A loop lysine, held between aspartates of the antibody's light chain, is the most distinctive residue of this site on HicA, the toxin of a clostridial toxin-antitoxin system. The binder is an antibody Fv. All structures and effects described here come from computation, and none from experiment.

Target sequence: MGYTFTWDDIEKICRKLGMKKQGKTAVWKGVGPDGIKRTCVIHAKHKGNIGSGLAQKIATRELGFSSVEEMYNFLKAI

Starting Fv: VH: QVQLQQSGAELVKPGASVKLSCKASGYILDSMPFYWVKQRPGQGLEWIGEIRPRDGTKNFNEKFKSKATLTVDKSSSTAYMQLSSLTSEDSAVYYCTRFASFGYWGQGTLVTVSA VL: DIQMTQSPASLSVSVGETVTITCRASENIDDFLAWYQQKQGKSPQLLVYADDILADGVPSRFSGSGSGTQYSLKINSLQSEDFGSYYCQHLERTPRTFGGGTKLEIK

A model of the two together, with the target as the first chain:
């Protein structure tokens, strides 16, 4: 089952998690859903859907969701 | 709707143990840690410790490390805290809570340790 | 461990006044700070997280600010429903300690 995201979706997720953009950079920092400090790079100028491999990296490696599905469910709950 | 439902009040004798529960229901992130907080009557909040459901990782305030044992049952979304060797200093309301950005707190469990 | 020093311990103020509560961390906490309100007999409720982000449903008369080791919660135009206790908590690392609290009493 495919889950799709835009960079606007990732930014919304990061804001709800309480992450903050670091100055004028594309870097966001904060505490992830697993209680660990996390860093996410948001490419706000890129339009369209994020590729599935990158979405998985963002969800699990950068933000600390257990899965892309968990990140999708979080987005839909907020 | 999201809720943290805690077990009922406990009246226990010194030296005993008690096991408190905190059941999460509604949509709550599976990976979100459970935190436990102590509040004695008329006193402030003390952070006891946390447990991550994903892998059972625990972190404690050193003050409580030998007092509290934390576990989680992922299948029921329930966290547990056992308090051992109870004294009058353990009489308090105990809260469970999850990841501060969402502000979810249980209703608290009153533990009264009385001879 | 990071210690949180909260002040004042108590205040008696009138409706309509502006109140500022401060927390000082013993080390840099990089805005990983939350503020809670606790009314008598109730569980704490989140007011502010990540230093300055208001939780859903919190009135705009509340605001958080600060950086590094020094943080404040401000309540503009105090209302009668604002009485209770206020706590800061850092989330920089474990243990995630609370400040000592501020009891806000309305005259």

Residues are numbered sequentially along each chain, not by an antibody scheme, and binder residues are marked heavy or light. In the starting model, the light chain forms salt bridges with target Lys16, Lys20 and Lys37. The heavy chain covers target Val31 to Ile36 and reaches the helix bearing target Glu70 and Phe74. Each design is made from the current lead, initially the starting Fv.

Design 1, heavy D30N, leaves predicted affinity about the same. This CDR-H1 residue keeps its backbone hydrogen bond to target Glu70 and sheds a negative charge near that glutamate, suggesting that the repulsion costs little.

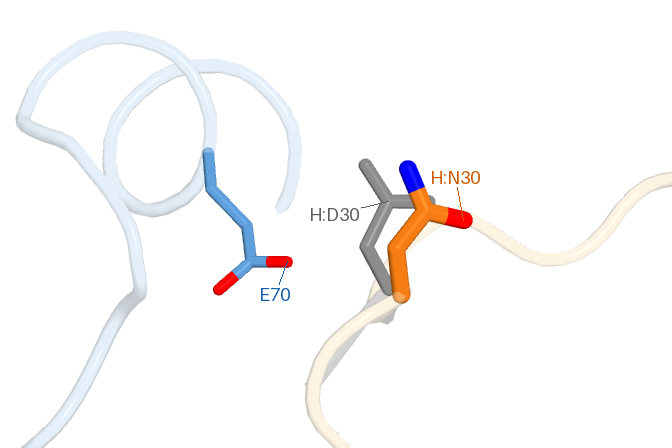
Heavy D30N beside target Glu70, with the old side chain gray, the new one orange and target residues blue. Each close-up shows one of several predicted models, with close polar atoms joined by dashes; the text follows the consensus of the predictions, so the two can differ.

Design 2 combines heavy R54H/light D56T, with no appreciable change in predicted affinity. In CDR-H2, histidine still touches target Ser66 but loses arginine's salt bridge to Asp34, hydrogen bond to the Gly64 backbone and proximity to positively charged Arg38. In CDR-L2, threonine gives up the salt bridge to target Lys16. Heavy Arg52 now pairs with target Asp34, which may compensate in part.

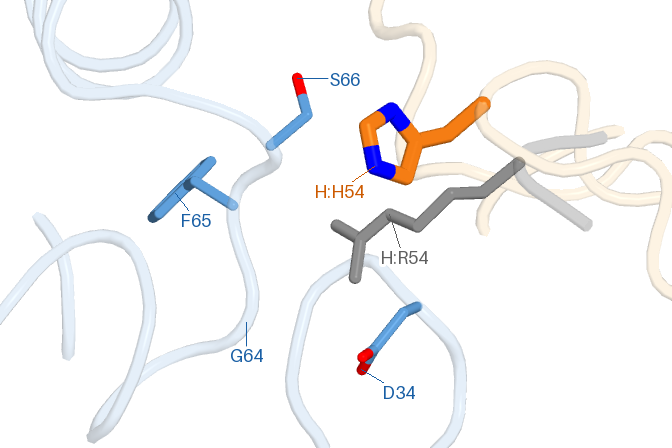
Heavy R54H with target Asp34, Gly64, Phe65 and Ser66.

With light F32Y in design 3, predicted affinity holds steady. Either ring at this CDR-L1 position lies against target Gly30, Val31 and Lys37. A new salt bridge between light Asp30 and target Lys29 brings no net gain.

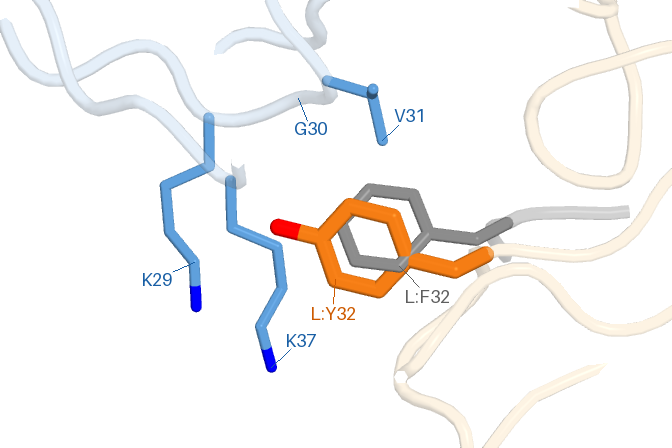
Light F32Y with target Lys29, Gly30, Val31 and Lys37.

Design 4 carries heavy S31G, and predicted affinity is essentially unchanged. The CDR-H1 serine only grazes target Pro33, Asp34, Ser66 and Glu70, so removing its side chain probably sacrifices little.

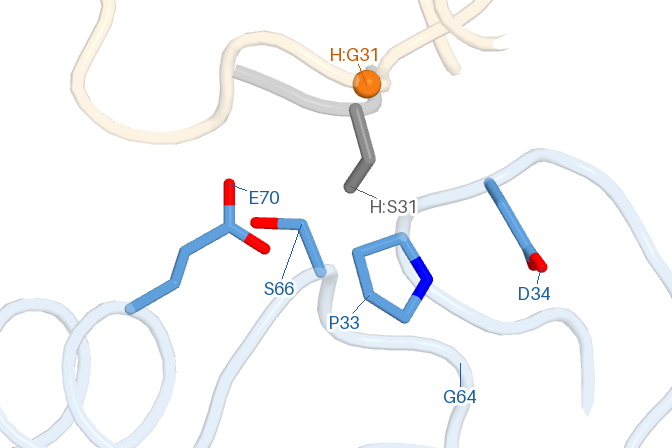
Heavy S31G with target Pro33, Asp34, Ser66 and Glu70.

Heavy P33S, design 5, has little effect on predicted affinity. Serine loses the CDR-H1 proline's packing against target Asp34 and Gly35. Nearby, heavy Ser31 replaces heavy Leu29 against target Phe65, and heavy Arg52 gains a hydrogen bond to the target Asp34 backbone, perhaps offsetting the loss.

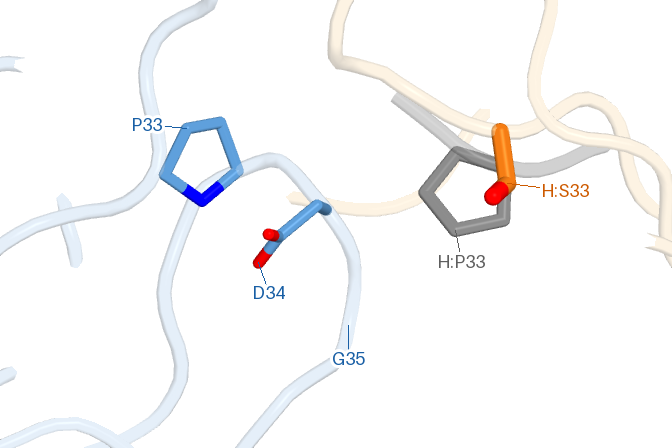
Heavy P33S with target Pro33, Asp34 and Gly35.

Design 6 introduces light Y49W, and predicted affinity stays level. This framework position still covers target Gly18, while its hydrogen bond shifts from the backbone of target Lys16 to that of Leu17. Either hydrogen-bonding aromatic seems to serve.

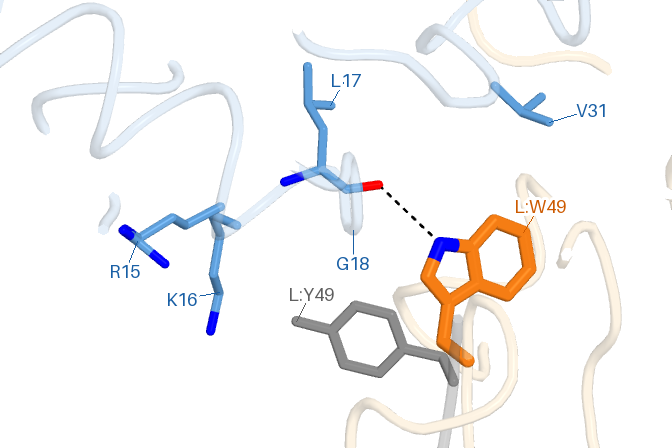
Light Y49W with target Lys16, Leu17 and Gly18.

In design 7, light E92Y makes no real difference to predicted affinity. The CDR-L3 residue still rests against target Lys37, exchanging its salt bridge for a hydrogen bond from its own backbone.

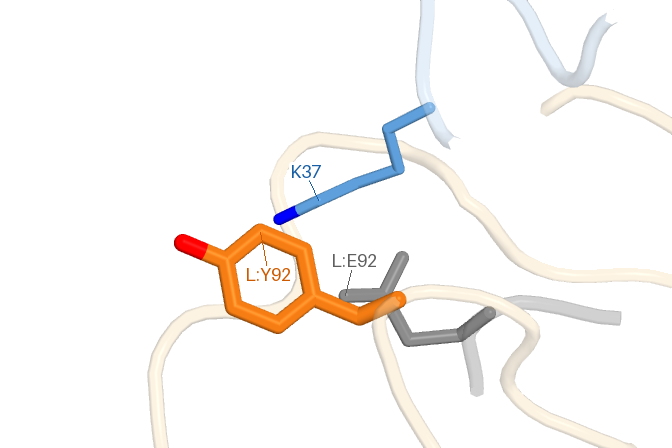
Light E92Y with target Lys37.

Design 8 carries heavy P33D, and predicted affinity decreases. Unlike proline, aspartate has a backbone NH, and a main-chain hydrogen bond to target Pro33 appears. However, packing on target Gly35 is lost and the new side chain lies against target Asp34. Since neutral serine is tolerated, repulsion between the carboxylates is the likely cause.

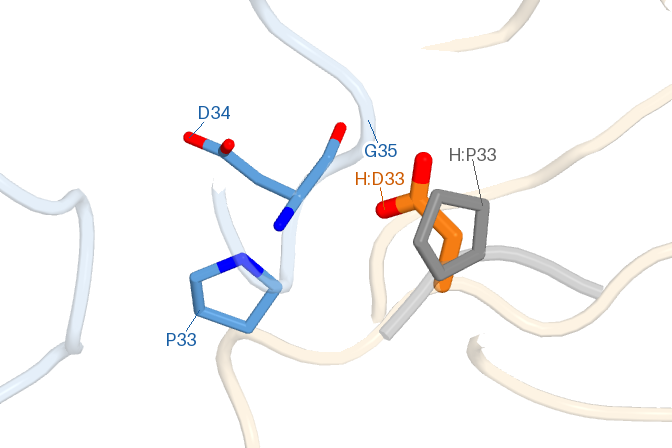
Heavy P33D with target Pro33, Asp34 and Gly35.

Heavy R52K in design 9 leaves predicted affinity much as it is. Arginine lies against target Ile36, whereas lysine only brushes Asp34 and Ile36, suggesting that this CDR-H2 contact contributes little.

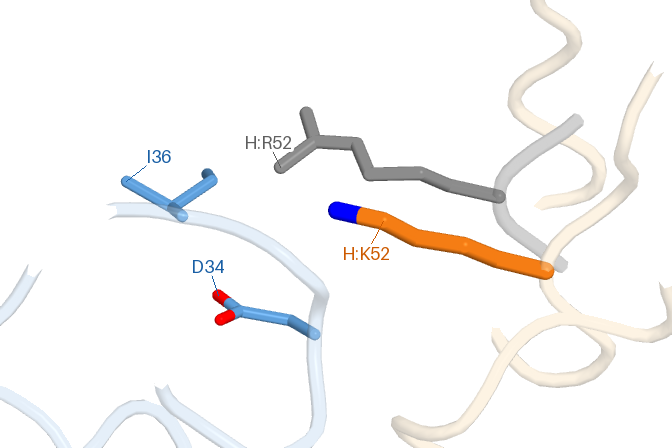
Heavy R52K with target Asp34 and Ile36.

For design 10, light E92N, predicted affinity is comparable to that of the current lead. A hydrogen bond to target Lys37 replaces the salt bridge and packing. As with tyrosine, this lysine appears to accept a neutral partner.

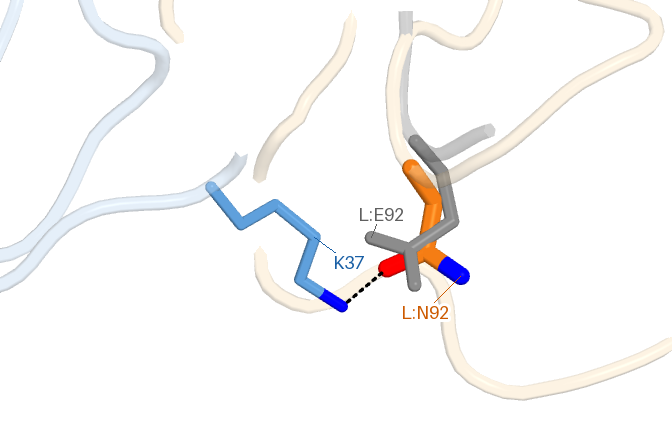
Light E92N with target Lys37.

Design 11 introduces heavy F99P, which decreases predicted affinity. The CDR-H3 phenylalanine covers target Val31 and Gly32, while proline makes no stable target contact. Heavy Arg54 also loses its salt bridge to target Asp34. Lost hydrophobic packing is a plausible cause, and proline may distort the loop too.

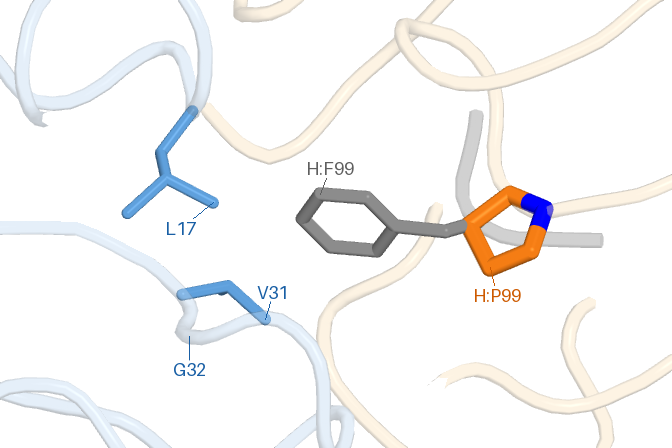
Heavy F99P with target Leu17, Val31 and Gly32.

With heavy P33L in design 12, predicted affinity increases. Leucine keeps proline's packing against target Asp34 and Gly35 and adds a main-chain hydrogen bond to target Pro33. Heavy Ser31 and Arg52 gain contacts, but they do so with serine and aspartate too. Leucine's advantage probably lies in combining the hydrogen bond with uncharged bulk. This design becomes the current lead.

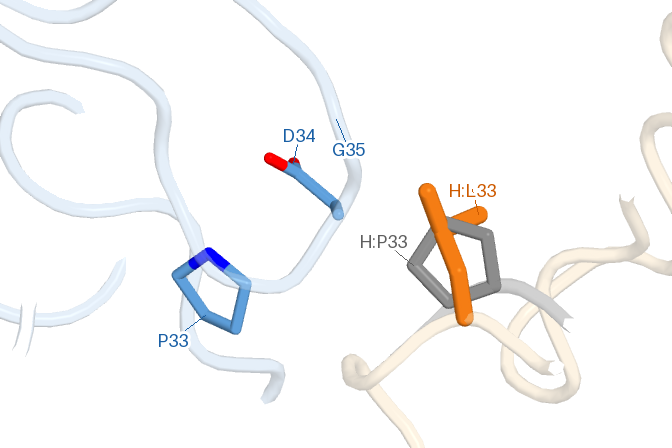
Heavy P33L with target Pro33, Asp34 and Gly35.

Design 13 adds light F32Y to this lead, and predicted affinity remains similar. The ring keeps the same partners. Elsewhere, heavy Tyr27 gains contact with target Asn73, while light Arg96 loses its hydrogen bond to the target Gly35 backbone.

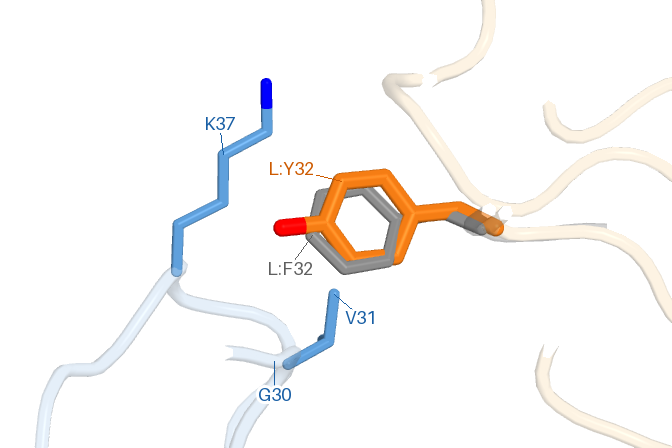
Light F32Y with target Gly30, Val31 and Lys37.

Light L91Y, design 14, increases predicted affinity. The CDR-L3 leucine scarcely reaches target Val31, whereas the larger tyrosine sits against it, probably burying more of this hydrophobic strand residue. Light Tyr49 also recovers its hydrogen bond to the target Lys16 backbone, lost in design 12, and light Ile53 meets target Gly18. The edit joins heavy P33L in the current lead.

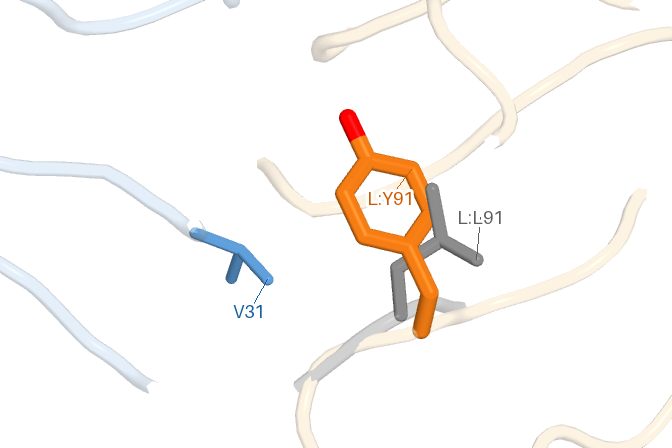
Light L91Y with target Val31.

In design 15, heavy R52K leaves predicted affinity about level. Lysine still touches target Asp34 but loses the hydrogen bond to its backbone and the contact with target Ile36. The salt bridge from heavy Arg54 to target Asp34 also disappears, so these interactions seem dispensable here.

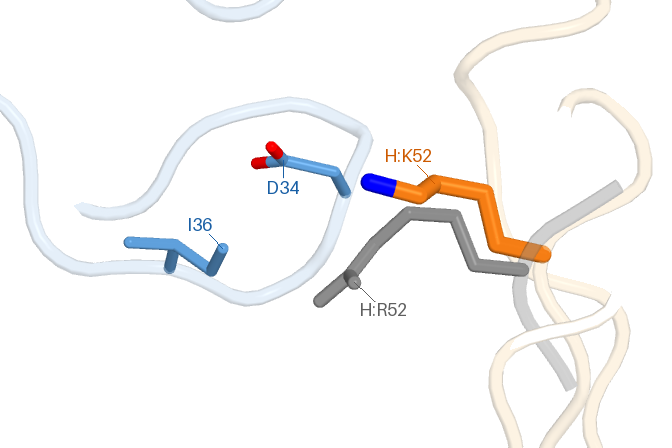
Heavy R52K with target Asp34 and Ile36.

Design 16 combines heavy I28T/light I53K, and predicted affinity increases. Heavy position 28, in CDR-H1, has no persistent target contact before or after, and light position 53, in CDR-L2, touches target Gly18 either way. Elsewhere, heavy Leu29 loses contact with target Phe74, as does heavy Phe99 with target Gly32. The contacts do not explain the gain, and neither edit can be credited alone. Both pass into the current lead.

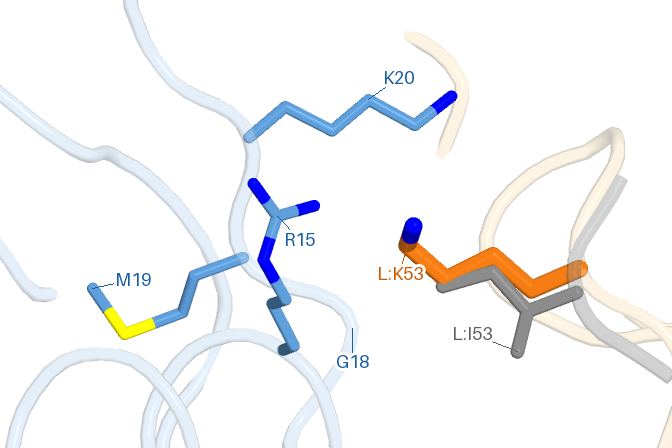
Light I53K with target Arg15, Gly18, Met19 and Lys20.

With light Y49E in design 17, predicted affinity decreases. Glutamate loses the hydrogen bond to the target Lys16 backbone and hardly reaches target Gly18, which also loses contact with light Ala50. Given that tryptophan is tolerated, this stretch of backbone seems to favor a broad ring over a flexible acid. The edit is not kept.

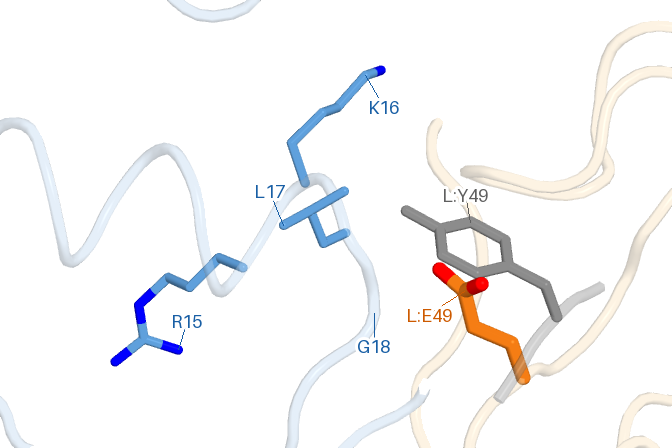
Light Y49E with target Arg15, Lys16, Leu17 and Gly18.

Design 18 applies light F32Y to the current lead, with no clear change in predicted affinity. Both rings lie on target Gly30 and Val31, and the hydroxyl appears to add nothing, so phenylalanine stays.

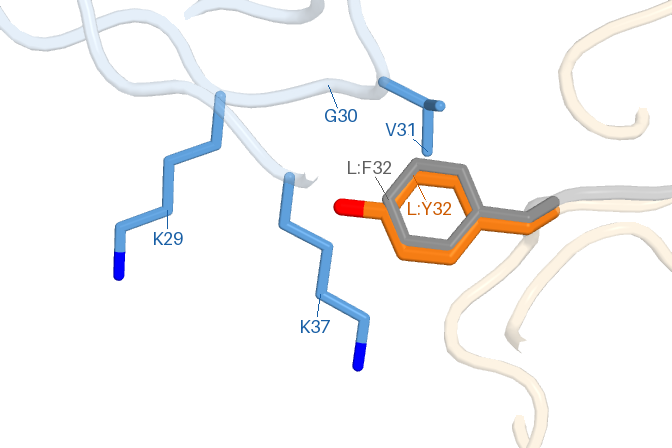
Light F32Y with target Lys29, Gly30, Val31 and Lys37.

The best overall is design 16, which carries heavy I28T/P33L and light I53K/L91Y. Its predicted affinity is far higher than that of the starting Fv, and its interface is modelled with confidence.

Final Fv: VH: QVQLQQSGAELVKPGASVKLSCKASGYTLDSMLFYWVKQRPGQGLEWIGEIRPRDGTKNFNEKFKSKATLTVDKSSSTAYMQLSSLTSEDSAVYYCTRFASFGYWGQGTLVTVSA VL: DIQMTQSPASLSVSVGETVTITCRASENIDDFLAWYQQKQGKSPQLLVYADDKLADGVPSRFSGSGSGTQYSLKINSLQSEDFGSYYCQHYERTPRTFGGGTKLEIK

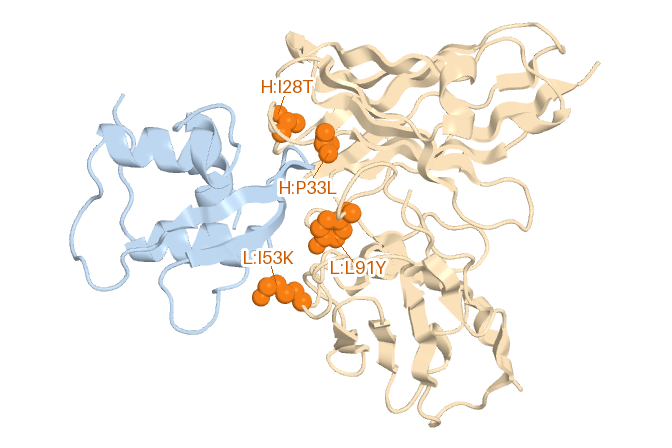
The final complex, with the target pale blue, the binder pale orange and side chains that differ from the start as orange spheres.

Against this target, the predictions favor close packing and hydrogen bonds to exposed backbone. Target Val31 is best surrounded by aromatic rings: heavy Phe99, light Tyr91, and phenylalanine or tyrosine at light position 32. The target turn from Pro33 to Gly35 favors an uncharged, space-filling residue with a free backbone NH at heavy position 33, leucine being the best tried. The target backbone from Lys16 to Gly18 favors tyrosine or tryptophan at light position 49. Heavy Thr28 and light Lys53 are supported only as a pair.

The salt bridges to target Lys16, Asp34 and Lys37 appear replaceable in the combinations tried. Those from light Asp31 and Asp52 to target Lys20 remain in the final model, where heavy Tyr27 and Phe102 also lie against target Phe74, but no edit probes these positions. The predictions argue against an acid at heavy position 33, glutamate in place of the ring at light position 49, and proline in place of heavy Phe99.